The target is orotate phosphoribosyltransferase.

Target sequence: MISNSSVSTLQDAHSDSDAKSGGVKVNDFRQAFLEFALARDVLRFGRFVTKAGRQTPYFFNAGLFNDGDSLRQLGGFYARAYLASGVTCDQLFGPAYKGITLVAATAVALAGMGHNLPYSFNRKEAKDHGEGGLIVGAPLRGRVLIVDDVITEGGAKREAIQMIQAHGATPAAILIAFDRMERGRGEHSAVYELKEQFGVPVIAIATIEDLLGFLGQRPDLEAQRDAVTAYRERYGAAA

Starting minibinder: SEEDAEDRAAVRRALDGDDEHVELQLGGRRVPFRMQRADDDDDENAPFFEFDNDEDLQEFLRALQR

Computed backbone of the complex, before any changes:
């Protein structure tokens, strides 16, 4: 009795052939993601002050996705955001350390959807350690999707982009969990500045605009919606 | 005043520090707050400081602006 391979093939084929980038089915994942993040206390509302002294009514900490079921579901959301973006890549890369688990979870989810991609991540080495052997997993080749948690200032992502380029590969995009779409020190967000500097698009599972849409469907969170609306008016980045 | 300058310095040290829980004395008031855990591999996810009530938050912000 050898039926298992046929079922697996059919499931993979259905997953590929039925999905459309930008379709209603694919876009529904953003609301589900925000509900998921709220349920896991990854998305929280409250009285927060950033290290720069900015008052904010919410924070988002993807580091709180810290068990197997959370990581499994998160990988699915990353995978769906990638597929919805219309960006294609040959390989995934997760910058250490947070990108390591994220890239692995994303690769597993994509494979289950019929998109089997090689992945890699890097070691963090002492200052005097050479660059040889920094990449673990598949060699960096072709168009590389960087998978990471968030962007606030962009330094680590610039390093990841430069590392990919130094290996003769091309950064295709950066895939993150949440984009706050807010000004840093200047008039633009770190996401905008990375796109301008490197020509690399940034894909987020959800943005502050998606959060406001989510809150608009939650009457029990009206005060939070008002606070986030005021925050966006005060600190929102152009484009 | 000298007390205002000390309050502002204490707030600025807290903003620059990595302590997970802090209690400051600002204008004679206890102002506790908690640092939300920072990612140890990425300074881009700078910690947030969480306050239990509006009064503590506003006292912290006033001291920062002074």

All structures and binding effects here are predictions from computer-built interfaces, not measurements.

## Variant 1

E50K+D54E+L64M scores below the starting design, which remains the parent. Binder E50, on strand 3, forms a salt bridge with target R44 that lysine cannot make. On the binder's helix 2, E54 keeps the salt bridge to target R47 and M64 still rests against target G53. The charge reversal is the likeliest cause, though it isn't isolated here.

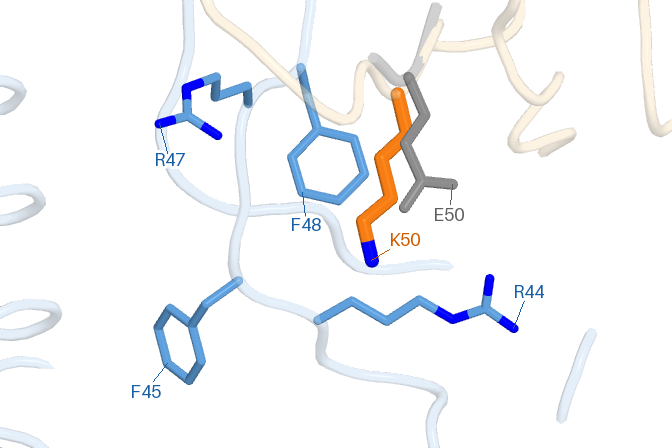
E50K beside target R44, F45, R47 and F48, with the old side chain gray, the new one orange and target residues blue. Here and below, any dashes link polar atoms that lie close in one sampled model; the text goes by what most predictions agree on, which may be fewer bonds.

## Variant 2

With Q36H, computed binding goes up, and this becomes the parent. Glutamine and histidine both lie against target F59 from strand 2, so the local contact doesn't explain the gain. Changes nearby may contribute: binder L57 reaches target V49 and binder Q58 hydrogen-bonds to target Q55, although a hydrogen bond to target N61 is lost.

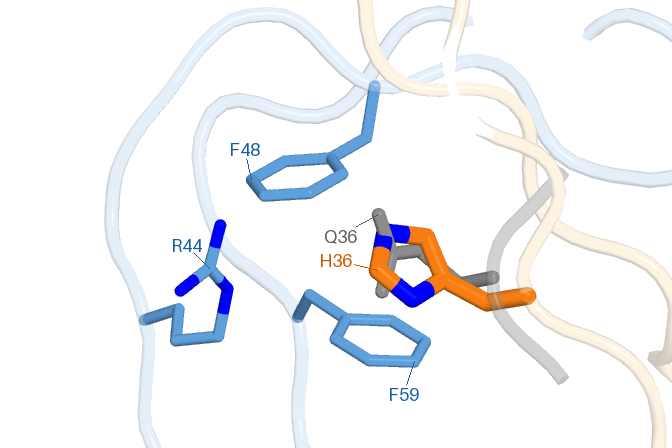
Q36H with target R44, F48 and F59.

## Variant 3

N53R is expected to hurt and is dropped. Either side chain at this loop position only grazes target R47. Bringing two arginines close may be unfavorable, and binder Q58 loses its hydrogen bond, but the contacts offer no firm explanation.

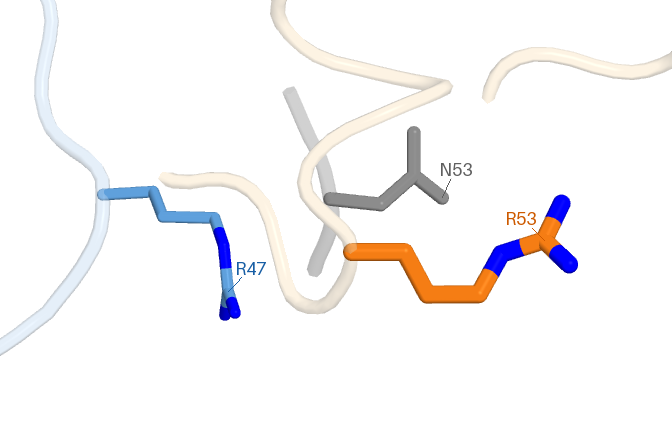
N53R with target R47.

## Variant 4

E50K alone scores far below the parent. The glutamate pairs with target R44 and leans on target F48, whereas the lysine variant cannot be placed reliably on the target. Replacing an attractive charge pair with two positive charges probably accounts for this, and it fits variant 1 too.

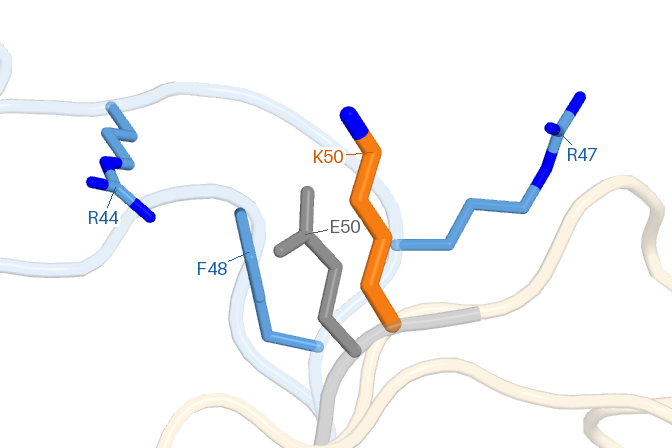
E50K with target R44, R47 and F48.

## Variant 5

N45Y+F49I+D54E leaves computed binding about level, so the parent stays. In the loop before strand 3, binder N45 hardly reaches the target, while Y45 contacts target T50, T152, R180 and E182, with hydrogen bonds to E182 and the K51 backbone. Binder I49 gives up target T50, and binder E54 keeps its salt bridge. The added contacts bring no net gain.

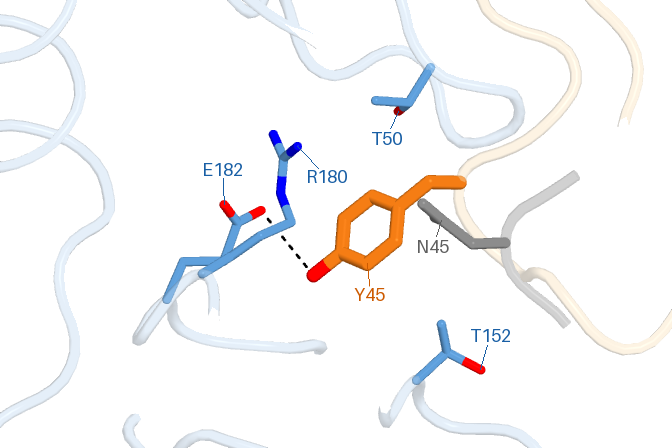
N45Y with target T50, T152, R180 and E182.

## Variant 6

E44R+E50V+L57N makes the modelled interaction much weaker, with no trustworthy pose. In the parent, binder E44 hydrogen-bonds from its loop to the target E153 backbone, binder E50 pairs with target R44, and binder L57 on helix 2 covers target R47, V49 and Q55. Losing E50 is again suspect, but the other substitutions could add to the damage.

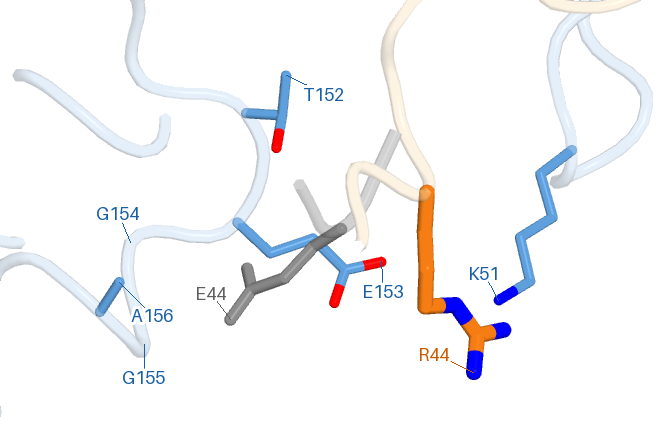
E44R, laid onto the parent's pose, with target K51 and T152 through A156.

## Variant 7

F49I alone scores about the same as the parent and isn't kept. This strand 3 residue loses target T50 but retains its backbone hydrogen bond and packing with target V49. Isoleucine suits a β-strand, and the backbone pairing seems to matter more than the ring.

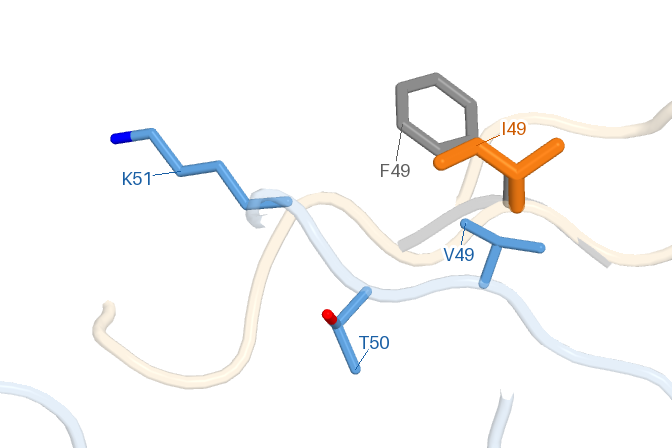
F49I with target V49, T50 and K51.

## Variant 8

Computed binding goes down sharply with F51A. The strand 3 backbone still hydrogen-bonds to target R47, but alanine is too short to reach target V49. Binder F49 and L57 lose that valine too, suggesting that the F51 ring organizes a hydrophobic cluster around it.

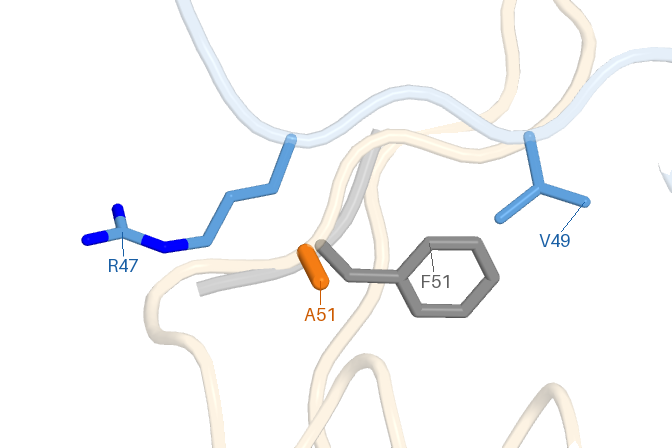
F51A with target R47 and V49.

## Variant 9

D43M is expected to make little difference, and the parent stays. Both side chains merely brush target T152 from the loop, so methionine apparently finds little surface to bury against. Binder D42 gains a hydrogen bond to that threonine without evident benefit.

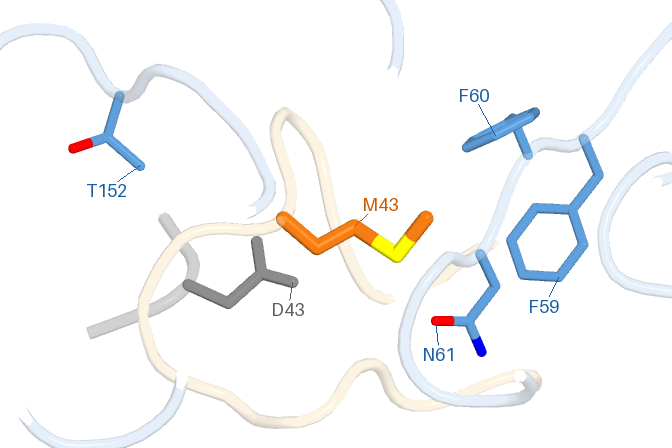
D43M with target F59, F60, N61 and T152.

## Variant 10

D41E+F48V+D54E scores level with the parent and is set aside. On strand 3, binder F48 contacts target T50 and F59, while valine contacts target F48 and F59. Binder E41 gains a loop contact with target Y97, and binder E54 preserves its salt bridge. A smaller hydrophobic residue seems tolerable at position 48, at least in this combination.

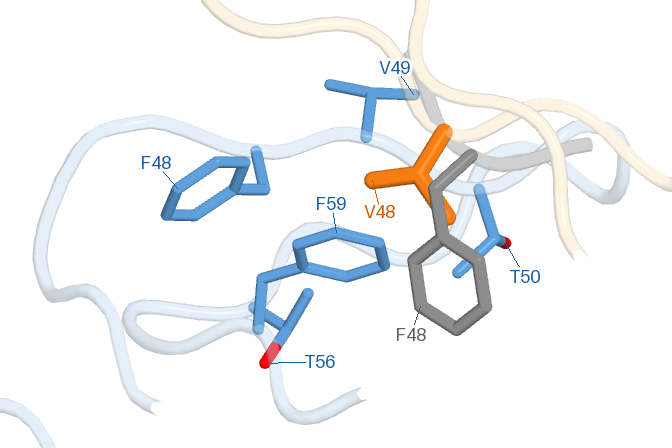
F48V with target F48, V49, T50, T56 and F59.

## Variant 11

With A38S+A46S+F48Y, the modelled interaction gets stronger, and all three join Q36H in the parent. Binder Y48 sits against target F48, F59 and N61 and hydrogen-bonds to N61, which a phenylalanine side chain cannot do. The binder's loop serines, S38 and S46, only skim target K98 and K51 respectively. Tyrosine offers a plausible explanation, but no variant separates it from the serines.

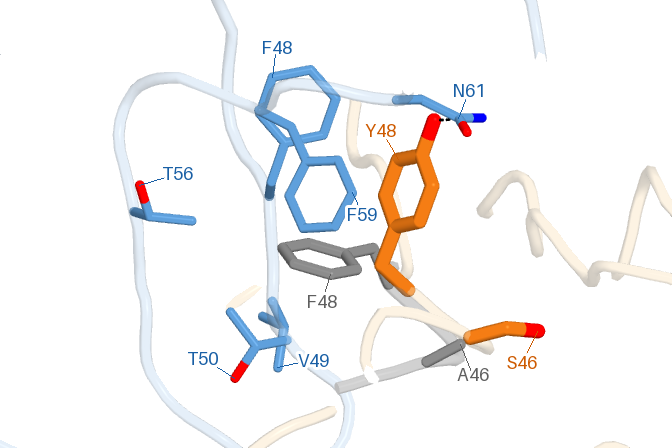
F48Y and A46S with target F48, V49, T50, T56, F59 and N61.

## Variant 12

Computed binding hardly moves with E44P+F49V+Q65N, so the parent is retained. Proline trades binder E44's hydrogen bonds to the backbone of target T152, E153 and A156 for packing against E153. Binder V49 keeps only the backbone pairing, and binder N65 on helix 2 makes no lasting contact. The binder shifts, losing salt bridges to target K98 and K124, and new packing elsewhere may compensate.

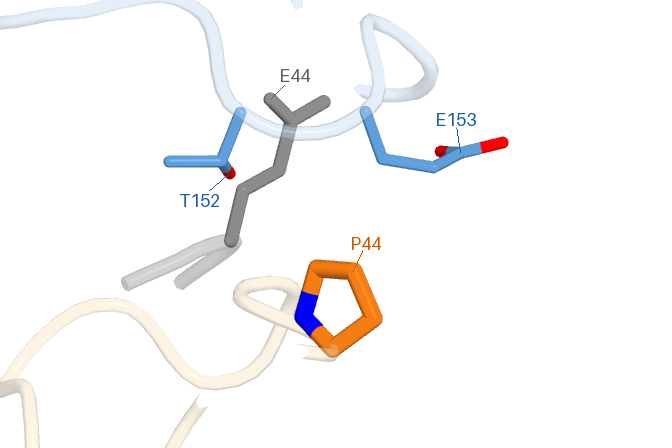
E44P with target T152 and E153, the parent laid onto the new pose.

## Variant 13

N45F scores below the parent. Binder N45 now touches target F59 and hydrogen-bonds to target T152, whereas phenylalanine lies against target A52, R54, G184 and R185 in a shifted pose. The loop's salt bridges also go, but variant 12 tolerates that. Losing the asparagine's contacts may matter more, since it lacks them in the earlier parent, where the N45Y combination is neutral.

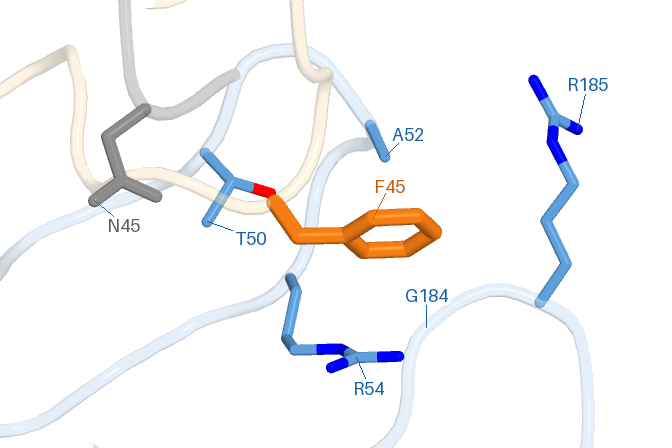
N45F with target T50, A52, R54, G184 and R185, the parent laid onto the new pose.

## Variant 14

L57F weakens the modelled interaction. The ring touches target R47, V49 and Q55 just as leucine does, but binder Q58 loses its hydrogen bond and binder Y48 its packing against target N61. Despite added contacts elsewhere, the extra bulk may seat helix 2 less well.

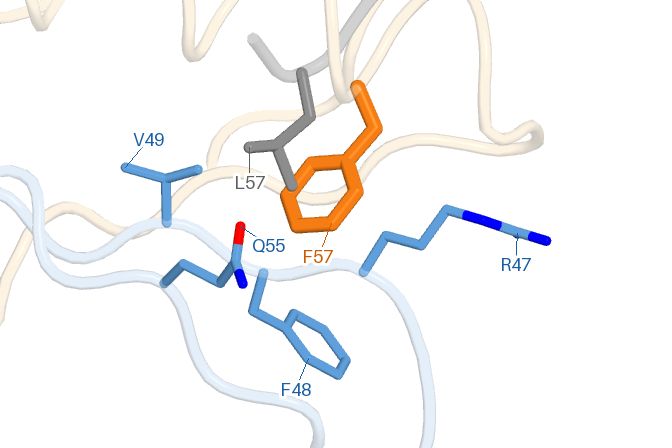
L57F with target R47, F48, V49 and Q55.

## Variant 15

Y48W+D52E+L61Y is expected to hurt. Tryptophan keeps target F48 and F59 but loses both the packing and the hydrogen bond with target N61. Binder E52 preserves the loop's backbone hydrogen bond to target R47, while position 61 on helix 2 moves from target V49 to Q55. Either loss could be responsible.

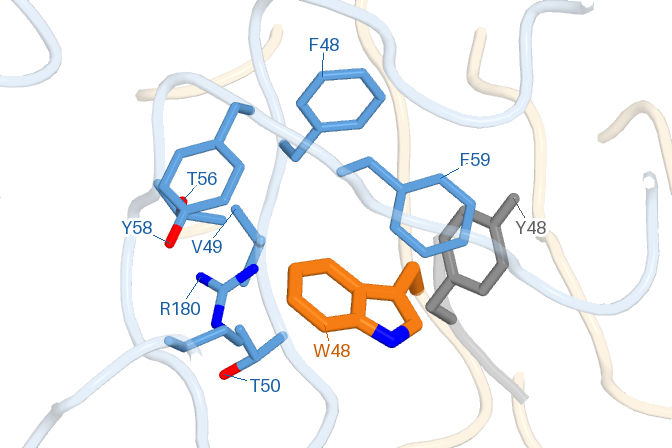
Y48W with target F48, V49, T50, T56, Y58, F59 and R180.

## Variant 16

D43K+N45Y+P47Y sends computed binding far down. Binder K43 cannot keep the aspartate's salt bridge to target K98, and binder Y45 leaves target F59 and T152, though binder Y47 still pairs with target K51. The pose shifts and binder E44 loses hydrogen bonds, so the cost probably reflects several polar loop contacts failing together.

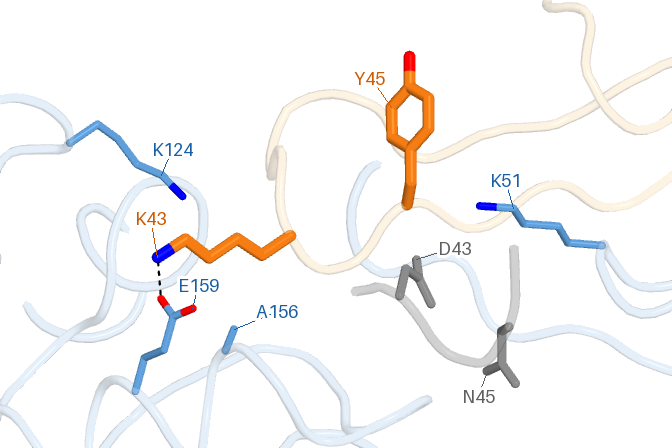
N45Y and D43K with target K51, K124, A156 and E159, the parent laid onto the new pose.

## Variant 17

D43E+E44N+Q65L scores below the parent. Binder E43 leaves target K98 and sits near the like-charged target E153. The shorter, neutral binder N44 loses the hydrogen bonds to the target backbone, and binder L65 makes only glancing contact. Binder Y48 also loses target N61, so several causes are plausible.

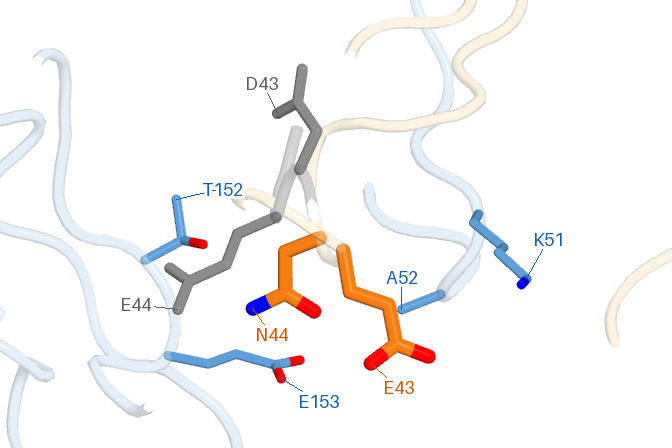
E44N and D43E with target K51, A52, T152 and E153.

## What the predictions favor

The best design is variant 11, carrying Q36H+A38S+A46S+F48Y. It scores far above the start, with a confidently predicted interface.

Final sequence: SEEDAEDRAAVRRALDGDDEHVELQLGGRRVPFRMHRSDDDDDENSPYFEFDNDEDLQEFLRALQR

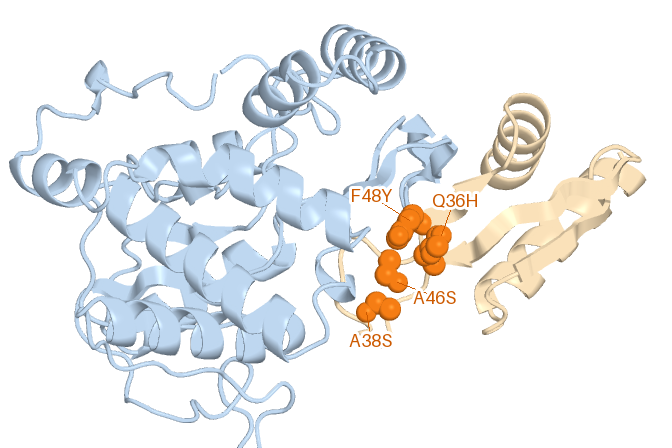
The final complex, target pale blue and binder pale orange, with side chains that differ from the start as orange spheres.

The predictions favor a binder whose positions 47, 49 and 51 pair backbone to backbone with target K51, V49 and R47. The clearest side-chain needs are an acid at binder position 50, facing target R44, and a large hydrophobic residue at 51, covering target V49. Binder position 49 accepts smaller β-branched residues, 54 appears to take either acid, and 57 prefers leucine to phenylalanine. Histidine is favored at 36, and tyrosine at 48, reaching target N61, is favored together with serines at 38 and 46.

In the final design, the binder loop from 42 to 45 is best kept acidic and polar, facing target K98, K124 and the region around T152. The models argue against removing binder E50, shrinking F51, placing arginine at 53, or giving up the loop's polar contacts for aromatic bulk.